# Nanobody design against a bacterial DUF2202 domain-containing protein

Target sequence: MKTTQIVLALTVAVVTACSSDDGPTTTTVAVTTEVQAAMTAAIQDEYHAEETYLRVLADFGNTLPFYNVVYAEQRHSASLAALFERRGLPVPVSIWHLNNVPRFASVAAACAGAAGAEVANIALYDNALALTLPTDVRNVLTNNRRASLEKHLPAFEVCR

Starting nanobody (numbered sequentially, like the target): DVQLVESGGGLVQPGGSLRLSCAYSGSISSIYMLDWYRQAPGKERELVAGIGRFGPNYADSTNYADSVKGRFTISRDSAKNTVYLQMNSLKPEDTAVYYCNALTLTDTSSSRYWGQGTQVTVSS

This is the structural model for those sequences.
Amino acid sequence: MKTTQIVLALTVAVVTACSSDDGPTTTTVAVTTEVQAAMTAAIQDEYHAEETYLRVLADFGNTLPFYNVVYAEQRHSASLAALFERRGLPVPVSIWHLNNVPRFASVAAACAGAAGAEVANIALYDNALALTLPTDVRNVLTNNRRASLEKHLPAFEVCR
Amino acid sequence: DVQLVESGGGLVQPGGSLRLSCAYSGSISSIYMLDWYRQAPGKERELVAGIGRFGPNYADSTNYADSVKGRFTISRDSAKNTVYLQMNSLKPEDTAVYYCNALTLTDTSSSRYWGQGTQVTVSS
Repeated sequence: MKTTQIVLALTVAVVTACSSDDGPTTTTVAVTTEVQAAMTAAIQDEYHAEETYLRVLADFGNTLPFYNVVYAEQRHSASLAALFERRGLPVPVSIWHLNNVPRFASVAAACAGAAGAEVANIALYDNALALTLPTDVRNVLTNNRRASLEKHLPAFEVCR
Repeated sequence: DVQLVESGGGLVQPGGSLRLSCAYSGSISSIYMLDWYRQAPGKERELVAGIGRFGPNYADSTNYADSVKGRFTISRDSAKNTVYLQMNSLKPEDTAVYYCNALTLTDTSSSRYWGQGTQVTVSS
């Protein structure tokens, strides 16, 4: 009888391999303690958003835009996790679960709360993007910020 | 706990098709999302397709990565406790290990379970 926690060990073991002809020319640039702290804050905010939106789905059922935005938050946390993994850094474990995220009285209230959370998320990325960043870190932060600004926030404003 | 077993991977020529299967068992009444991920050599694991069931009376919802829309179809057979990924018009870029993932929700927790993966290789 095996647990499904094998995935955690698999993720850690894979990152150290050297690539073929196109791989050795791309060197992962180390991050400062300040940049790593910003990456940590970003991934915890994405975990929080995902868990909050899962709370909404658990409470209210199949509710758009929440169902689709959950997938986007999973993509955002995965792209951030990859930045840690490339550098051999431990991926932060989420501190969020269904009991420590907000609950809402209605879908409209959840949409209003989510809109506020997306604004805060954009500001978090703006602060991180003000740092001197390796190119791969800057690209991930920029892409995640763009999704929050251009897709998530407008979607939640419609249903608030 | 939930157990997931993938099958159906293999070697296929560009333009070909494969159907992946993921049999799920255990505490299956708590499963709310069933997803396919893939990881190519030297690349990050990425979501490919997902199918979700939220609430007692709704049809399944689906979500697809842009790179696979129109070529891949996720579906579920609840009687067989199996989720499928039909992959058509396969390209060399689709070469990866494909993983099945289940998200379970209770009133107080969410948990994710992963299968062992199945290899898909697209080459001429």

Nothing here is measured in the lab: all structures and outcomes are computed predictions.

1. The S109P/Y113L mutant is predicted to perform far worse than the baseline, the starting nanobody, and is dropped. In the baseline's CDR3, S109 only grazes target L98 and Y113 has no lasting contact. The mutant has no reliable pose, so new contacts are unknown, though proline may restrict the loop's shape.

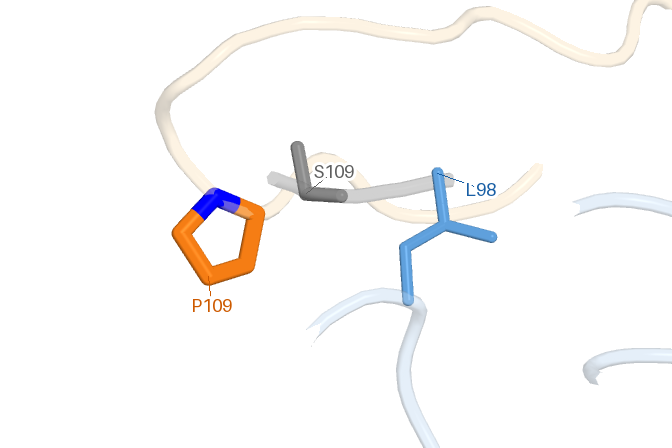
S109P near target L98, overlaid on the baseline pose, with the old side chain gray, the new one orange and the target blue. Only one of the repeated predictions is pictured each time, with dashes for its possible hydrogen bonds; the text follows the consensus of the predictions, so the two can differ.

2. With Y58F, L105N, T108D and Y113F, the binder is predicted to bind far more weakly, and the baseline stays. Of these positions, only CDR3's L105 is well engaged, resting on target L54, A58 and L98. No dependable pose emerges. Polar asparagine probably suits that hydrophobic patch poorly, but its effect is not isolated.

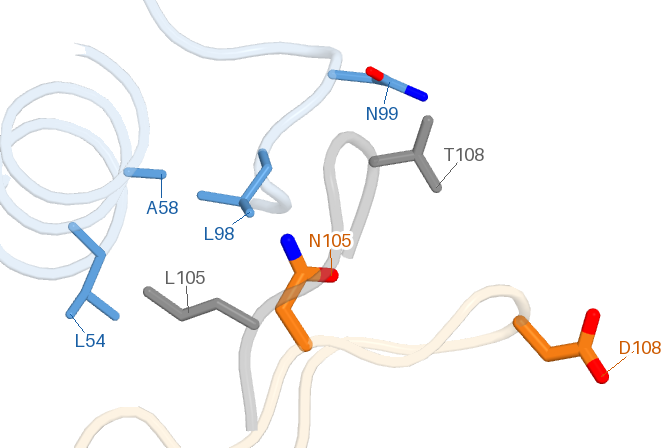
L105N and T108D overlaid on the baseline pose, with target L54, A58, L98 and N99.

3. If T106V and T108Q are applied, predicted binding falls sharply, so neither is kept. Both CDR3 threonines brush target L98, and T108 also brushes target N99. These faint contacts do not explain why the mutant cannot be placed with confidence.

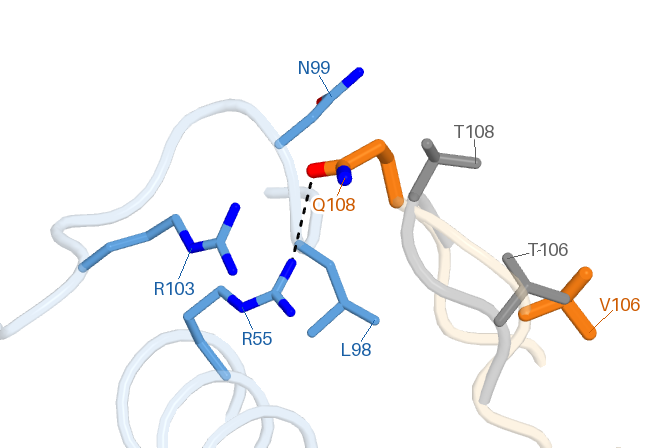
T106V and T108Q with target R55, L98, N99 and R103.

4. Against the target, the G50E/L105N/R112G/Y113D mutant is predicted to do far worse and is discarded. It loses the L105 side chain along with that of CDR3's R112, which forms a salt bridge with target E50 and lies against target Q74. It also adds charge at CDR2 position 50, beside target Y67 and Y71. Any of these could account for the uncertain pose.

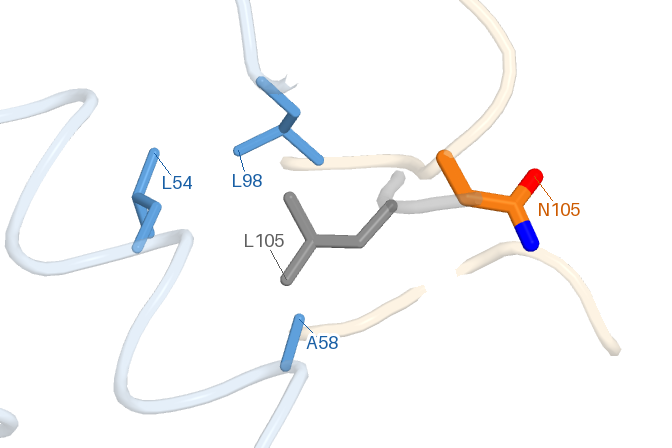
L105N overlaid on the baseline pose, with target L54, A58 and L98.

5. The binder carrying G50M, G52L, S109L and R112T is expected to bind far more weakly and is set aside, with no convincing pose. In CDR2, G52 hydrogen-bonds through its backbone to target Y67, and G50 sits nearby. Bulky replacements may crowd that close approach, while threonine cannot reproduce the R112 salt bridge.

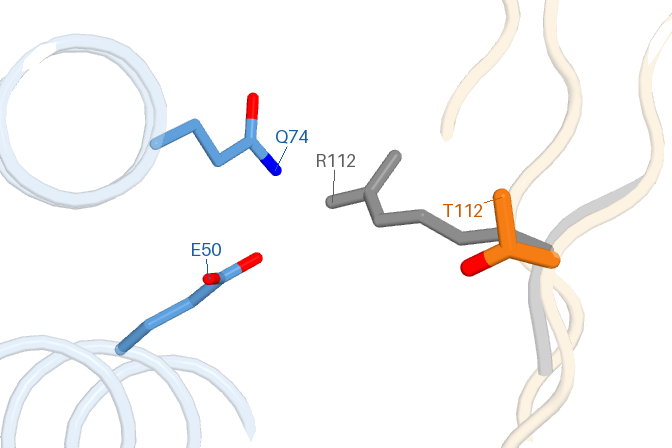
R112T overlaid on the baseline pose, with target E50 and Q74.

6. With G50I and Y113L, computed binding drops steeply, and the baseline is unchanged. Binder G50 lightly touches target Y67 and Y71, whereas Y113 has no regular partner. The mutant's placement is unresolved. Branched isoleucine may not fit the glycine's space, though Y113L could also contribute.

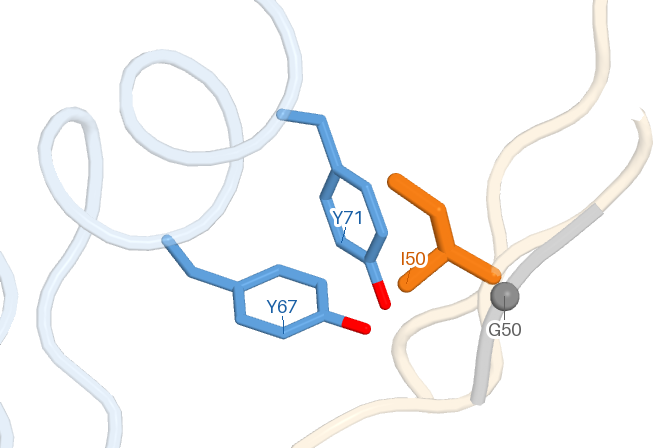
G50I overlaid on the baseline pose, with target Y67 and Y71.

7. The S109G/R112V mutant performs far worse in the prediction and is not kept. Valine removes the charge that pairs with target E50, and glycine may loosen CDR3 near target L98. Without a trustworthy pose, both explanations are tentative.

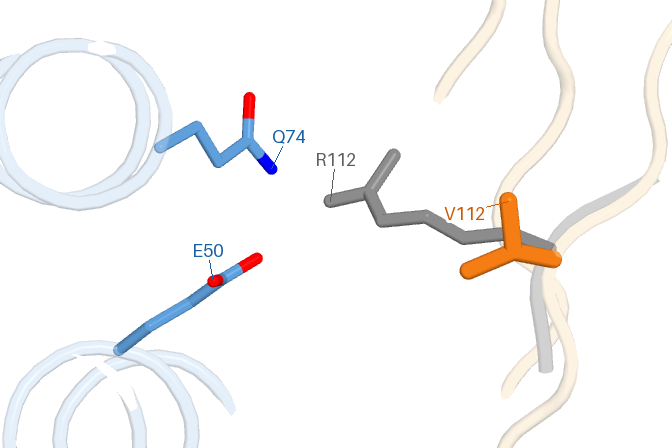
R112V overlaid on the baseline pose, with target E50 and Q74.

8. With G50P, Y58W, R112Y and Y113H together, the binder is predicted to bind far more weakly, and the baseline stands. The salt bridge to target E50 is again impossible, and proline constrains the binder backbone beside target Y67 and Y71. CDR2's Y58 only skims target N62 beforehand. No clear pose shows which change matters.

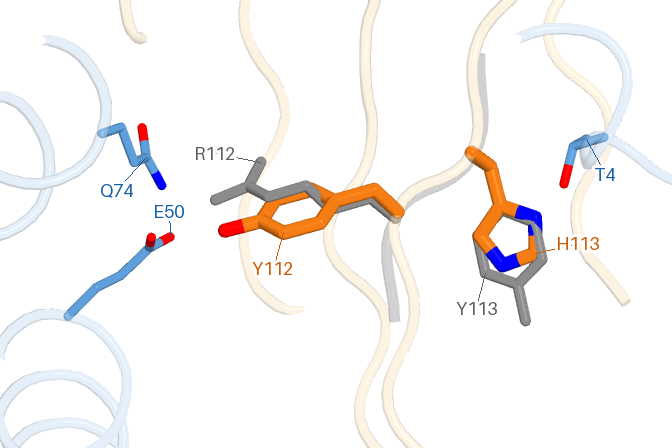
R112Y and Y113H overlaid on the baseline pose, with target T4, E50 and Q74.

9. If I51V, T106H, D107N and R112Q are introduced, predicted binding goes far down, and all are dropped. Binder I51 and T106 are marginal contacts, but D107 pairs with target R55, despite the like charge of target D59 nearby. Neutralizing both D107 and R112 removes CDR3's salt bridges, which may be why no firm pose is found.

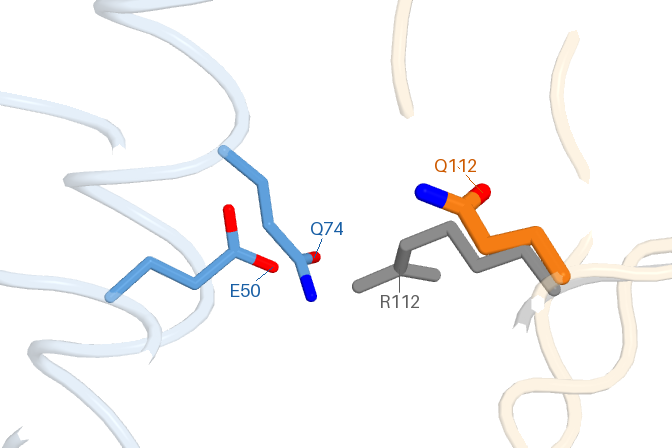
R112Q overlaid on the baseline pose, with target E50 and Q74.

10. The I28L/T104S mutant is predicted to perform better and becomes the baseline. Neither position, in CDR1 and CDR3 respectively, holds a steady contact before or after, but the pose shifts. Binder I31 now rests on target A58, and target Y67 gains a hydrogen bond from the G50 backbone and packing from framework N63. Binder R112 leaves target Q74. The benefit seems indirect, perhaps through loop shape, and belongs to the pair.

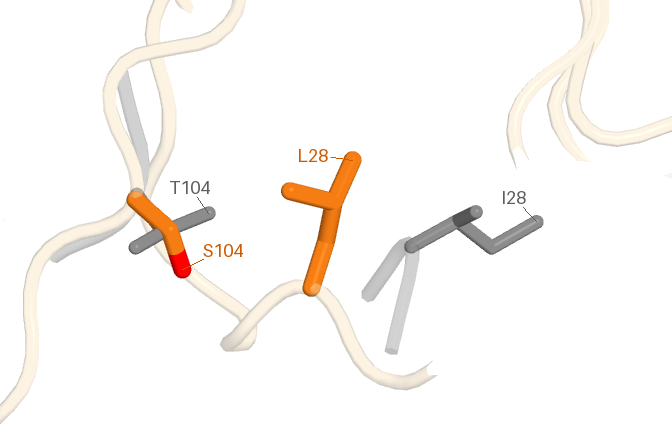
I28L and T104S, with no target residue close enough to draw.

11. The binder with D35V and L103K is expected to bind far more weakly than the new baseline and is discarded. CDR1's D35 hydrogen-bonds to and packs against target Y71, while CDR3's L103 leans on target L54. Valine cannot make that side-chain bond, and lysine brings charge to a hydrophobic contact. Either might explain the lack of a settled pose.

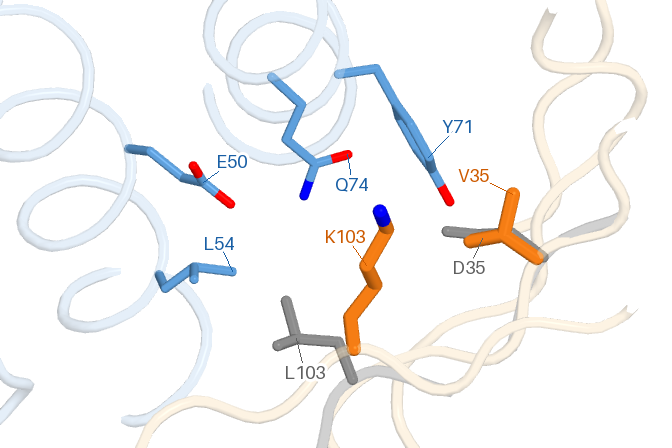
D35V and L103K overlaid on the baseline pose, with target E50, L54, Y71 and Q74.

12. Applying Y58I and R112L sends predicted binding sharply down, so the baseline stays. Isoleucine replaces a ring that brushes the target's F60, G61 and N62, and leucine gives up the charge facing target E50. The pose is too uncertain to separate their effects.

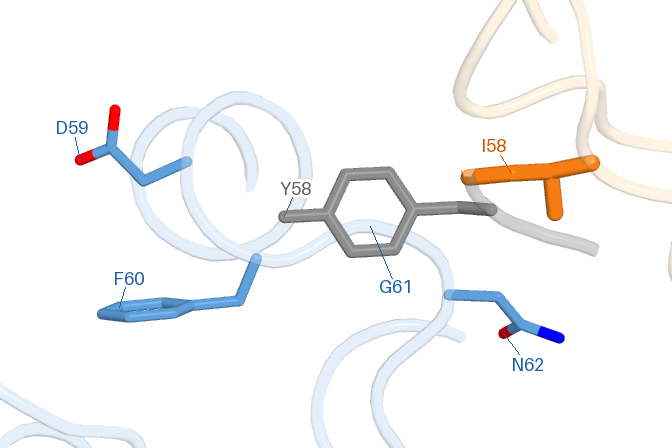
Y58I with target D59, F60, G61 and N62.

13. The G52M/D107F/S109F/R112L mutant is predicted to fare far worse and is not carried forward. Binder G52 and D107 make backbone hydrogen bonds to target Y67 and R55 respectively, which larger side chains might disturb. The R112 charge is lost too, and no reliable pose is available to test these ideas.

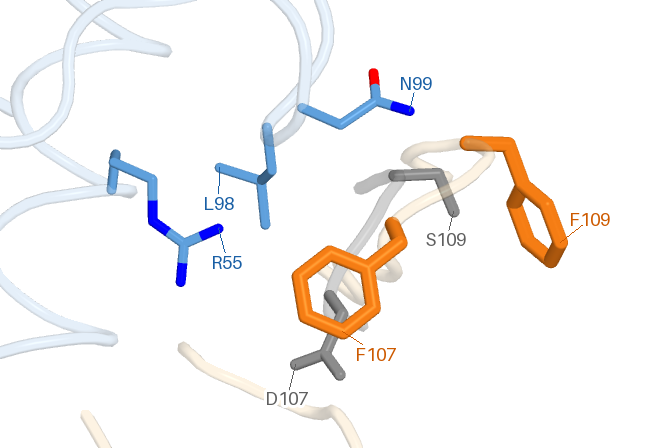
D107F and S109F overlaid on the baseline pose, with target R55, L98 and N99.

14. With G50P, F54E, D107S and T108N, the binder is computed to bind far more weakly and is dropped. CDR2's F54 packs against target L57, G61 and Y67, but glutamate there holds no contact. In the shifted pose, P50 meets target Y71 and loses the backbone bond to target Y67. Binder S61 loses its bonds to target N62 and Y67, and I31 leaves target A58. S107 keeps the backbone bond to target R55 and N108 stays peripheral, so the damage probably centers on CDR2.

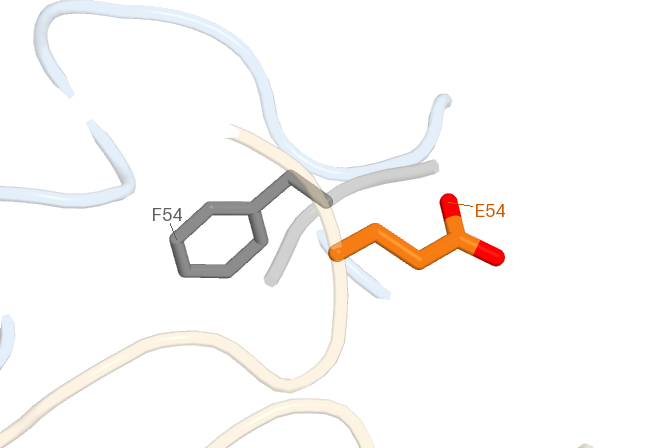
F54E, with the baseline binder overlaid on the new pose and no target residue close enough to draw.

15. If T106M and R112N are made, modelled binding falls steeply, and neither is retained. Binder T106 only grazes target L98, so losing the salt bridge to target E50 is a plausible cause. However, the mutant has no dependable pose, and R112 is never changed alone.

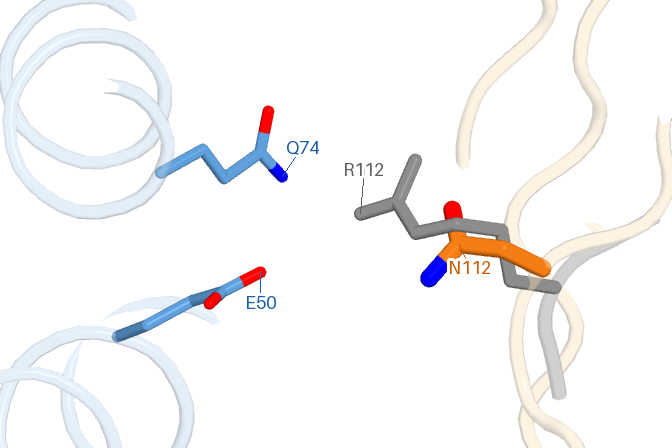
R112N overlaid on the baseline pose, with target E50 and Q74.

16. The Y32S/F54V/Y58W/D107N mutant is predicted to perform far better and becomes the baseline. In CDR1, S32 hydrogen-bonds to target N62 through both backbone and side chain, where tyrosine had no lasting contact. V54 nestles against target N62, L64 and Y67, and W58 lies on target G61. N107 keeps the backbone bond to target R55 and adds hydrogen bonds to target R55 and R103.

As the pose shifts, the binder's R53 backbone also reaches target N62, while the I31 contact, the G50 backbone bond and the S61 bond to target N62 disappear. Smaller side chains at 32 and 54 may let the target loop settle closer, but no substitution earns individual credit. Y58W and D107N also appear in mutants 8 and 9, so neither is enough in every setting.

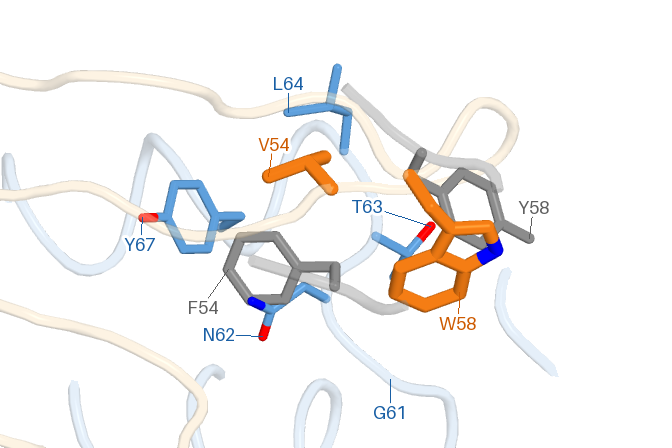
F54V and Y58W, with the previous binder overlaid on the new pose, beside target G61, N62, T63, L64 and Y67.

17. The binder with I31K and V54F is predicted to bind more weakly, and the baseline is kept. K31 gains packing and a hydrogen bond at target A58, and F54 returns to target L57, G61 and Y67. Binder L103 regains target L54, yet S32 loses both bonds to target N62. The larger ring may displace that loop, although I31K could share responsibility.

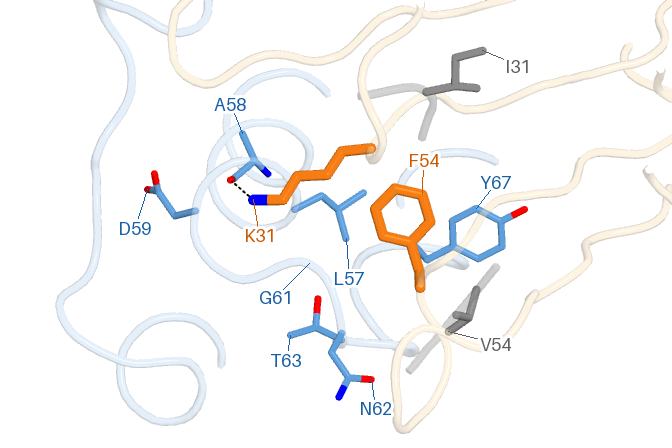
I31K and V54F with target L57, A58, D59, G61, N62, T63 and Y67.

The best design is mutant 16, which carries I28L, Y32S, F54V, Y58W, T104S and D107N. It is predicted to bind far better than the starting nanobody, with a confidently modelled interface.

Final sequence: DVQLVESGGGLVQPGGSLRLSCAYSGSLSSISMLDWYRQAPGKERELVAGIGRVGPNWADSTNYADSVKGRFTISRDSAKNTVYLQMNSLKPEDTAVYYCNALSLTNTSSSRYWGQGTQVTVSS

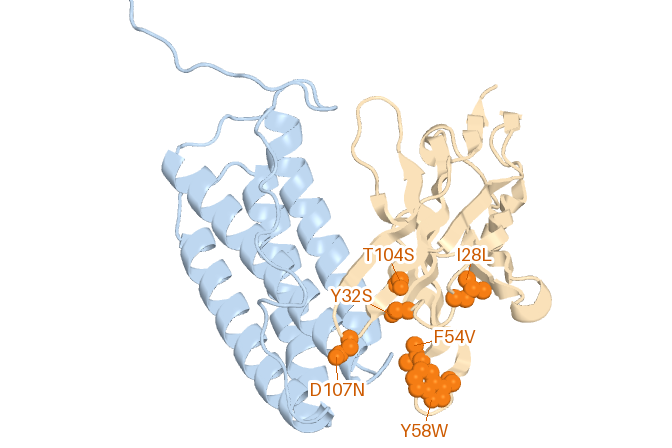
The final complex, with the target pale blue, the binder pale orange and side chains that differ from the start as orange spheres.

The predictions favor a binder that covers target Y67 and Y71 and hydrogen-bonds to the loop at target N62. Hydrophobic M33 and L47, polar D35 and N63, and the G52 backbone serve the tyrosines. A small polar residue at binder position 32 joins the R53 and G55 backbones in holding target N62, flanked by compact, hydrophobic V54 and aromatic W58. In CDR3, hydrophobic L105 covers target L54, L57 and A58, while neutral, polar N107 meets target R55 and R103.

The predictions argue against replacing the binder's glycines at 50 and 52, putting charge at 54 or 103, making 105 polar, or removing the hydrogen-bonding group at 35. Every mutant lacking R112 also fares far worse, although its salt bridge is not among the final contacts. All these cautions come from combined substitutions, so they are inferences about individual positions.